# Reshaping a Nanobody Against Human Proteasome Subunit Alpha Type-1

The target is human proteasome subunit alpha type-1, and the binder is a nanobody. Each chain is numbered straight along the sequence shown, not by an antibody scheme.

Target: MFRNQYDNDVTVWSPQGRIHQIEYAMEAVKQGSATVGLKSKTHAVLVALKRAQSELAAHQKKILHVDNHIGISIAGLTADARLLCNFMRQECLDSRFVFDRPLPVSRLVSLIGSKTQIPTQRYGRRPYGVGLLIAGYDDMGPHIFQTCPSANYFDCRAMSIGARSQSARTYLERHMSEFMECNLNELVKHGLRALRETLPAEQDLTTKNVSIGIVGKDLEFTIYDDDDVSPFLEGLEERPQRKAQPAQPADEPAEKADEPMEH

Starting nanobody: QVQLQESGGGLVQPGGSLRLSCAASGSITRFSTLGWYRQPPGKQREWVATILKRDILLYADSVKGRFAISRDNAKNTVYLQMNDLKPEDTAVYYCNARNKKEDSWGQGTQVTVSS

Every structure and binding outcome below was computed; nothing here was measured in a laboratory.

## Arg54 and its surroundings

Round 1 changed three CDR2 residues of the starting nanobody: p.Arg54Glu + p.Ile56Ser + p.Leu58Glu. Tagged with these changes, the binder was predicted to bind the target far less readily, so the working design stayed as it was. Arg54 had lain against the target's Leu219, Glu220 and Thr222, with a salt bridge to Glu220. Ile56 had packed on Leu184, Leu219 and Tyr224, and Leu58 on Asn185, Pro231 and Phe232. The variant had no reliable modelled placement. One likely contributor is Glu54, which would put a negative charge near the target's own Glu220.

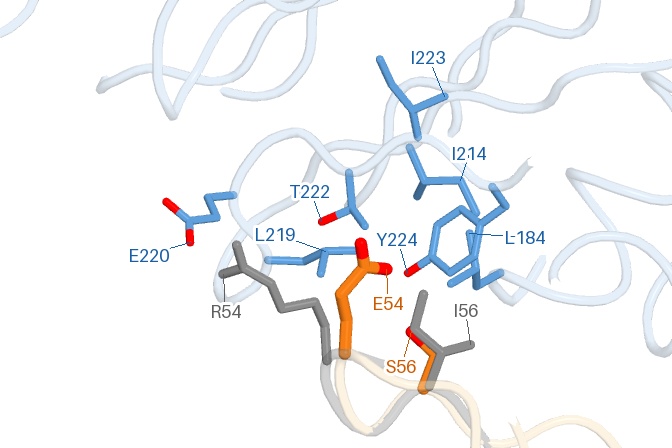
Close-up of p.Arg54Glu and p.Ile56Ser near target residues Leu184, Leu219, Glu220 and Tyr224, with the old side chains gray, the new ones orange and the target's residues blue; the variant is laid onto the earlier pose. Here and below, any dashes link polar atoms that lie close in one sampled model; some don't hold up in repeat predictions, and the text doesn't count them.

Round 2 touched all three loops: p.Ser32Thr in CDR1, p.Arg54Phe in CDR2 and p.Arg98Ala in CDR3. With these in place, the target was predicted to be engaged far worse than by the working design, which was kept. Ser32 had hydrogen-bonded to the target's Asp228, and Arg98 to Ser230. No dependable pose emerged to show what replaced those contacts. Phenylalanine has no charge to pair with Glu220, which may have contributed, but the three changes cannot be separated.

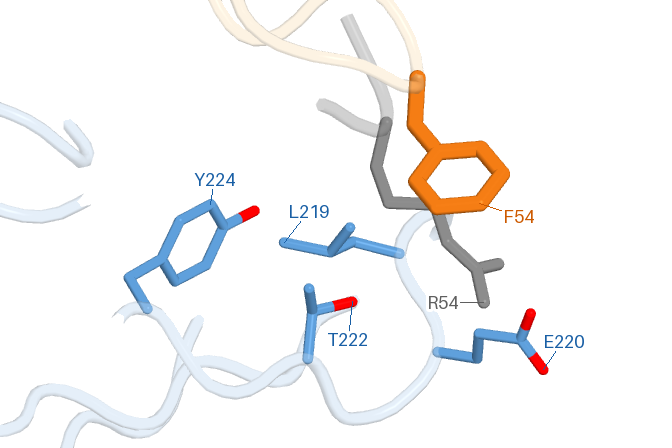
Close-up of p.Arg54Phe beside target residues Leu219, Glu220, Thr222 and Tyr224, with the variant laid onto the earlier pose.

Round 3 combined p.Ser32Leu + p.Leu52Val + p.Arg54Gly. Should these be made, the prediction ran, recognition of the target would deteriorate badly; the working design did not change. In CDR2, Leu52 had packed on the target's Tyr224, Pro231 and Phe232, beside the contacts made by Arg54. The model again gave no trustworthy placement. Glycine has no side chain with which to reach Leu219, Glu220 or Thr222, a plausible part of the loss.

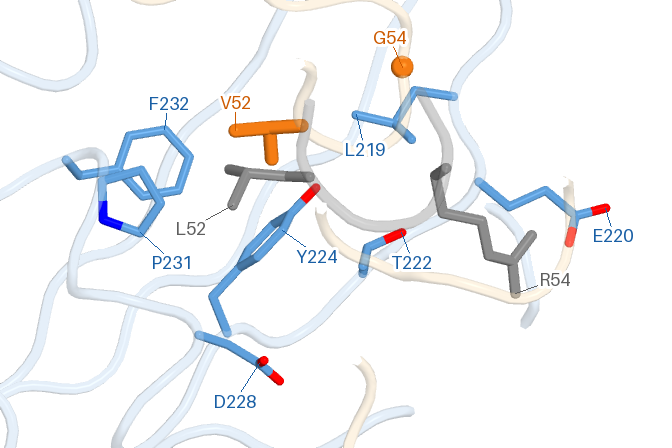
Close-up of p.Leu52Val and p.Arg54Gly near target residues Glu220, Thr222, Tyr224, Pro231 and Phe232.

## The middle of CDR2: Leu52, Lys53 and Leu58

Round 4 made p.Ser32Gln + p.Leu52Phe + p.Lys53Arg + p.Leu58Pro. Benchmarked against the working design, this variant was predicted to rank far lower for binding, and was not carried forward. Lys53 had been the busiest residue in the loop. Its side chain hydrogen-bonded to the backbone of the target's Ile223 and formed a salt bridge with Asp228, its own backbone hydrogen-bonded to Tyr224, and it packed on Thr222 and Tyr224. Arginine keeps the positive charge but is larger, so a poor fit is possible. With no reliable pose and four changes at once, that remains a guess.

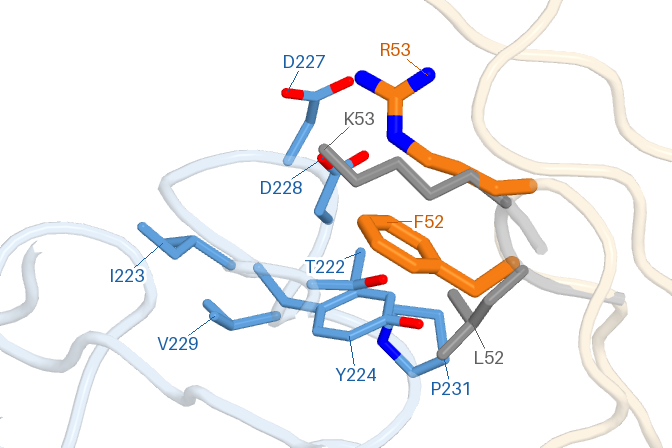
Close-up of p.Leu52Phe and p.Lys53Arg near target residues Thr222, Ile223, Tyr224, Asp228 and Pro231, with the variant laid onto the earlier pose.

Round 5 joined p.Ser32Lys + p.Leu58Phe + p.Tyr59Leu + p.Asn99Leu. Engagement of the target by this variant was predicted to wane sharply, and the working design stood. Tyr59 in CDR2 had only grazed the target's Asn185, and Asn99 in CDR3 had only grazed Asp227, so Ser32 and Leu58 had more contact to lose. Phenylalanine is bulkier than leucine and may not have suited the space beside Asn185, Pro231 and Phe232. The variant's own placement was too uncertain to check.

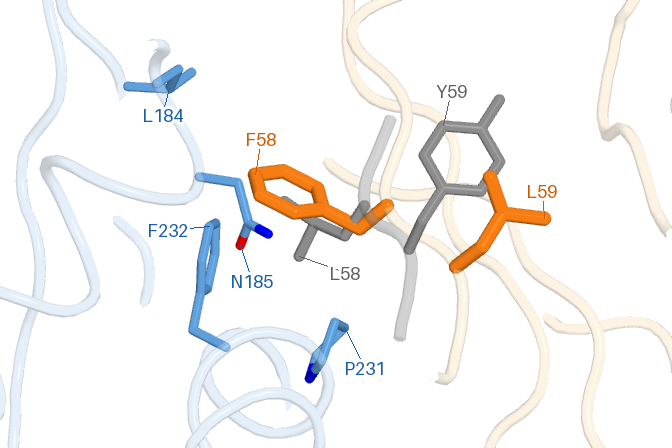
Close-up of p.Leu58Phe and p.Tyr59Leu near target residues Leu184, Asn185, Pro231 and Phe232.

## CDR3 and the edge of CDR2

Round 6 made p.Ile56Val + p.Arg98Lys + p.Lys101Glu + p.Asp103Asn. This one was a keeper, predicted to bind the target better, and it became the working design. The contacts do not explain why. Val56 kept its packing on the target's Leu219 but lost Leu184 and Tyr224. Lys98 gave up the hydrogen bond to Ser230 and made only passing contact with Ser230 and Glu234. Residues 101 and 103, both in CDR3, had no steady target contact before or after.

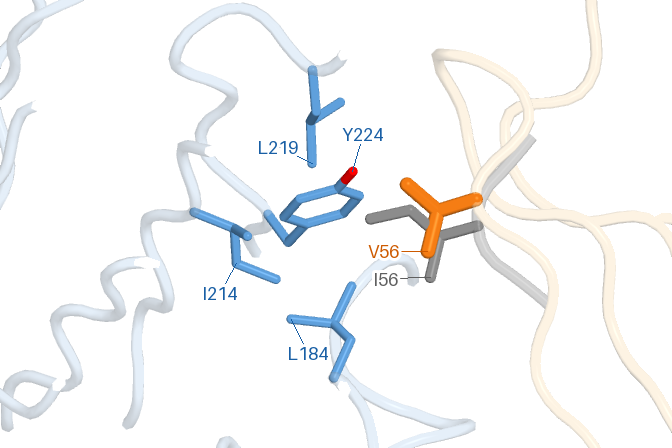
Close-up of p.Ile56Val beside target residues Leu184, Ile214, Leu219 and Tyr224.

Round 7 applied p.Ser32His + p.Asn99Lys + p.Lys100His to that new design. Tagged this way, the binder was predicted to bind the target less readily, a plain drop, and the changes were set aside. His32 lost the hydrogen bond to the target's Asp228 and only grazed Asp227 and Asp228. Lys99 made no steady contact, while His100 kept a light touch on Asp227 but lost Asp226. Histidine is usually less positively charged than lysine, which may have weakened attraction to these acids, although Lys99 added a charge nearby.

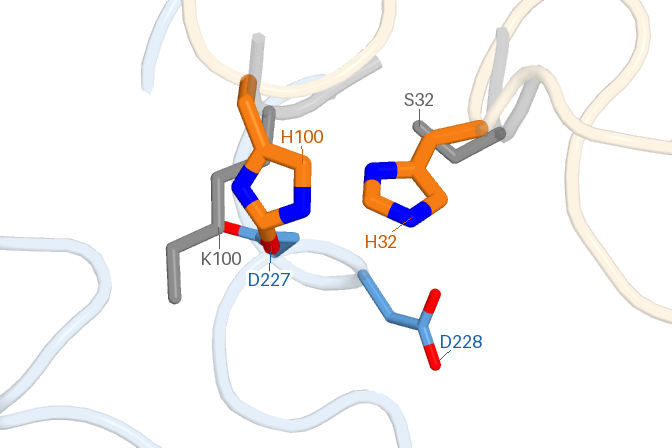
Close-up of p.Ser32His and p.Lys100His near target residues Asp227 and Asp228, with the old binder laid onto the new pose.

## CDR2 revisited

Round 8 tried three seemingly modest swaps: p.Leu52Met + p.Lys53Arg + p.Leu58Phe. With these in place, the target was predicted to be engaged far worse than by the working design, which was retained. Each swap kept the broad character of its residue, greasy for greasy and positive for positive. What changed was shape and size, so a close fit against the target's Tyr224, Pro231 and Phe232 may matter here. No reliable pose was available to confirm it.

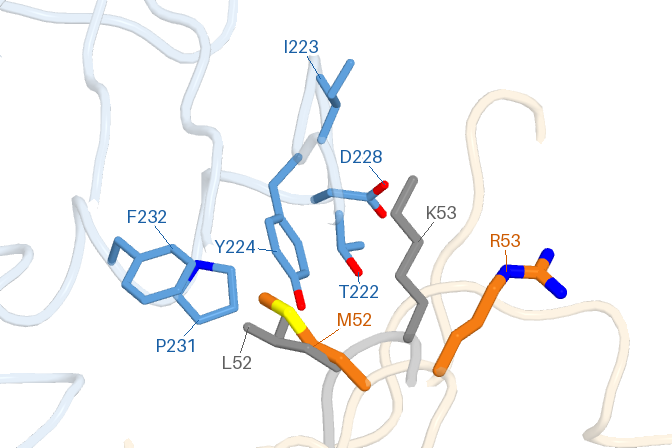
Close-up of p.Leu52Met and p.Lys53Arg near target residues Ile223, Tyr224, Asp228, Pro231 and Phe232, with the variant laid onto the earlier pose.

Round 9 made p.Leu52Asn + p.Arg54Leu + p.Val56Leu + p.Asn99Met. Should these be made, recognition was predicted to deteriorate severely, and none was adopted. Asn52 would place a polar side chain where leucine had packed on the target's Tyr224, Pro231 and Phe232, a likely poor match. Leu54 would also give up the salt bridge to Glu220. The model offered no dependable placement, so the blame cannot be divided.

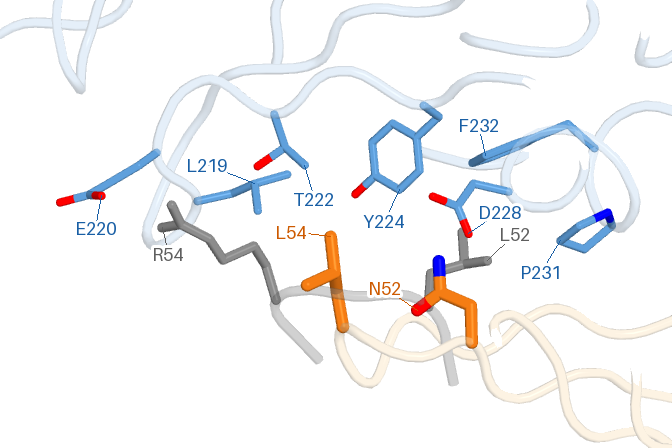
Close-up of p.Leu52Asn and p.Arg54Leu near target residues Glu220, Thr222, Tyr224, Pro231 and Phe232.

## Where CDR1 meets CDR2

Round 10 made p.Ser32Pro + p.Thr50Asn + p.Arg54Asn. Benchmarked against the working design, this variant was predicted to rank higher for binding, and it took over as the working design. Its contacts suggest the opposite. Pro32 lost the hydrogen bond to the target's Asp228, and Asn50 touched Pro231 more lightly than Thr50 had. Asn54 gave up Leu219 and the salt bridge to Glu220, though it gained a hydrogen bond to Thr222. The gain has no clear explanation in these contacts.

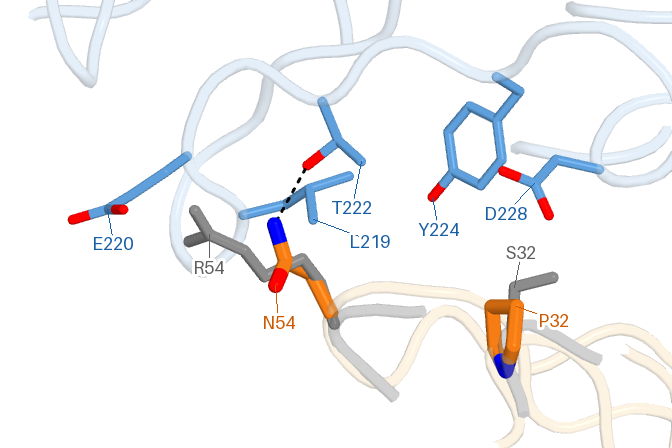
Close-up of p.Ser32Pro and p.Arg54Asn near target residues Leu219, Glu220, Thr222, Tyr224 and Asp228.

Round 11 started from there with p.Thr33Leu + p.Asn50Thr + p.Asn54Arg. Engagement of the target was predicted to fall off steeply, and the working design was unchanged. Yet Leu33 in CDR1 packed on the target's Asp227 and Pro231, Thr50 packed on Pro231, and Arg54 regained Leu219 and the salt bridge to Glu220. Elsewhere, Val56 lost Leu184 and Lys98 lost a hydrogen bond to Ser230. Those losses seem too small to account for so large a drop.

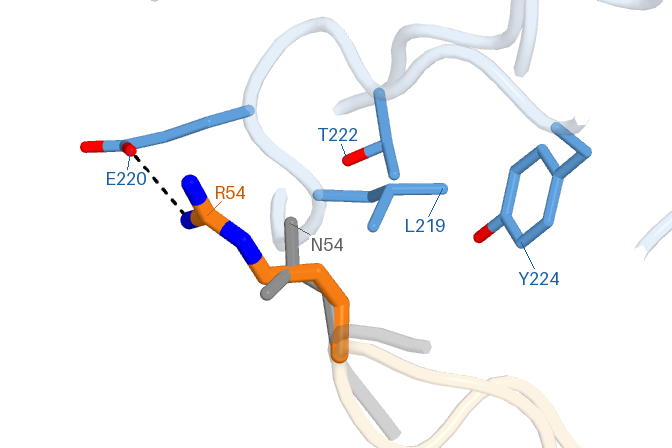
Close-up of p.Asn54Arg near target residues Leu219, Glu220, Thr222 and Tyr224.

Round 12 made p.Pro32Ser + p.Thr33Leu + p.Asn54Arg, leaving Asn50 in place. This was a keeper, predicted to bind the target better, and it became the working design. Ser32 recovered the hydrogen bond to the target's Asp228, Leu33 packed on Asp227, Asp228 and Pro231, and Arg54 again paired with Glu220. Framework residue Trp47 gained packing on Pro231 and Glu234, and Leu58 on Pro231, while Lys98 lost its hydrogen bond to Ser230. The larger, greasier Leu33 may have helped against Pro231, but round 11 had both Leu33 and Arg54 and fared badly. What set round 12 apart was Ser32 together with Asn50.

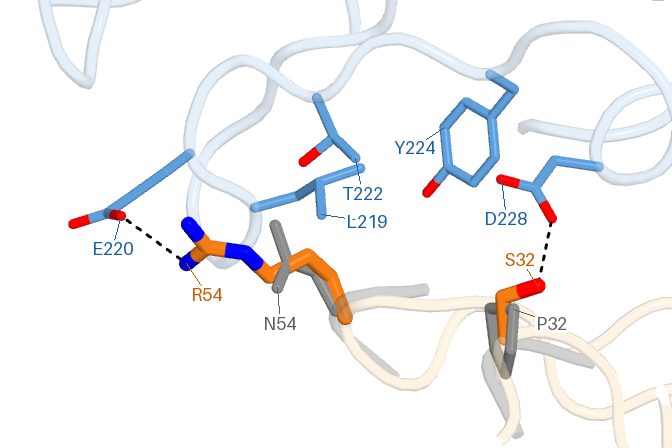
Close-up of p.Pro32Ser and p.Asn54Arg near target residues Leu219, Glu220, Thr222, Tyr224 and Asp228.

## The combined CDR1 and CDR2 surface

Round 13 made p.Leu33Val + p.Asn50Leu + p.Leu52Val + p.Lys53Gly. Tagged with these, the binder was predicted to bind the target far less readily, and the changes were dropped. Gly53 removes the side chain that had bonded to the backbone of the target's Ile223 and paired with Asp228, a probable contributor. The other three changes may have added to the damage, and no firm pose shows how.

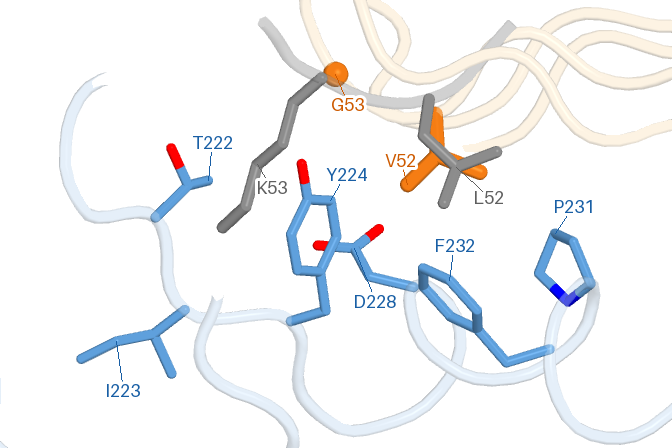
Close-up of p.Leu52Val and p.Lys53Gly near target residues Thr222, Ile223, Tyr224, Asp228 and Phe232, with the variant laid onto the earlier pose.

Round 14 made p.Leu33Ser + p.Leu52Ile + p.Arg54Gly + p.Val56Glu. With these in place, the target was predicted to be engaged far worse than by the working design, which remained. Val56 had packed on the target's Leu184 and Leu219, and a charged glutamate is a poor partner for two leucines. That is only one candidate among four, and the variant's placement was unreliable.

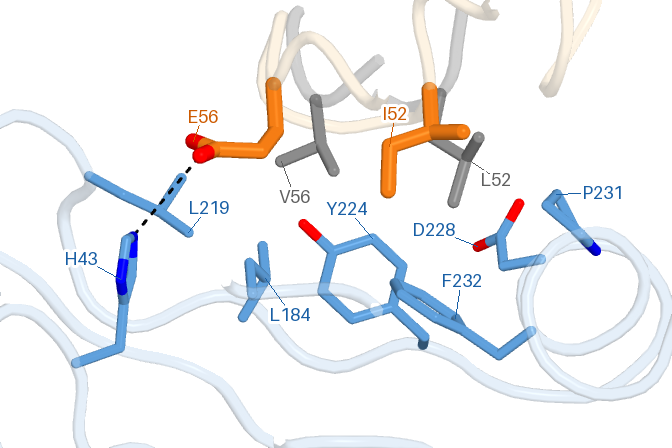
Close-up of p.Leu52Ile and p.Val56Glu near target residues Leu184, Leu219, Tyr224, Pro231 and Phe232.

Round 15 made p.Ser32Glu + p.Lys53Ile + p.Tyr59Lys + p.Lys98Glu. Should these be made, recognition was predicted to deteriorate greatly, and the working design was left alone. In that design, Lys53 formed a salt bridge with the target's Asp228 and Lys98 formed one with Asp227. The variant removed both positive charges and added two negative ones near those acids, so repulsion is a reasonable inference, though no dependable pose supports it.

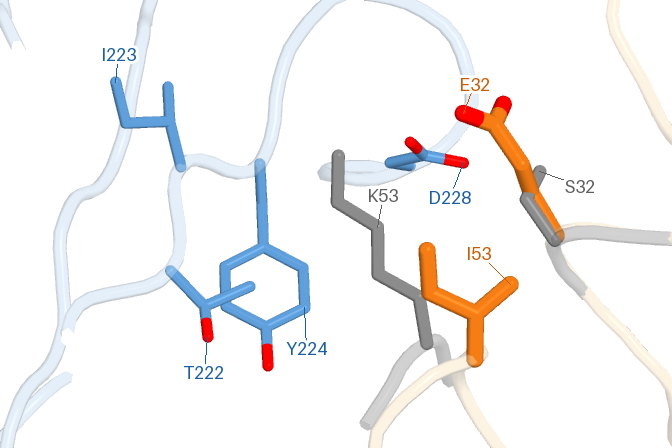
Close-up of p.Ser32Glu and p.Lys53Ile near target residues Thr222, Ile223, Tyr224 and Asp228, with the variant laid onto the earlier pose.

## The final design

The design from round 12 was the overall best, predicted to bind far better than the starting nanobody. It differs from the start by p.Thr33Leu + p.Thr50Asn + p.Ile56Val + p.Arg98Lys + p.Lys101Glu + p.Asp103Asn.

Final nanobody: QVQLQESGGGLVQPGGSLRLSCAASGSITRFSLLGWYRQPPGKQREWVANILKRDVLLYADSVKGRFAISRDNAKNTVYLQMNDLKPEDTAVYYCNAKNKEENSWGQGTQVTVSS

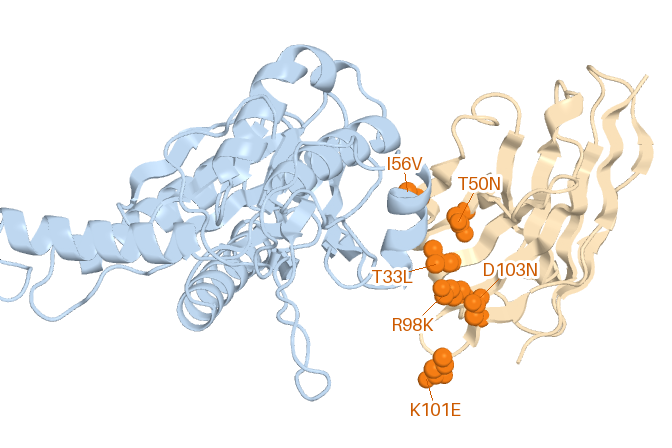
The whole final complex, with the target pale blue, the nanobody pale orange and the side chains that differ from the start shown as orange spheres.

## What this target wants from a binder

The predictions favor a greasy center with positive charge around it. Leu52 and Leu58 pack on the target's Pro231 and Phe232, and every variant that altered either one fell far behind, even with methionine, valine, isoleucine or phenylalanine as the substitute. Lys53 looks just as demanding, since arginine, glycine and isoleucine all appeared only in large losses. These changes always came in company, so the evidence is consistent but not isolated.

At position 33, leucine is favored alongside Asn50. That pair is all that separates the final design from the one kept in round 6, so the two together carry a predicted gain. Restoring Thr50 while adding Leu33 came with a large loss, although Pro32 was also present.

Position 54 favors arginine, which can pair with the target's Glu220. Asparagine was tolerated in one improved design, whereas glutamate, phenylalanine, glycine and leucine appeared only in large losses. Ser32 suits Asp228 and is the safest choice there, though proline also passed once. Small, greasy valine fits position 56, and lysine at 98 can face Asp227.

What the predictions advise against is negative charge facing the target's acidic residues, polar or reshaped side chains in the greasy center, and trust in contact gains alone: round 11 gained several and still fell far behind.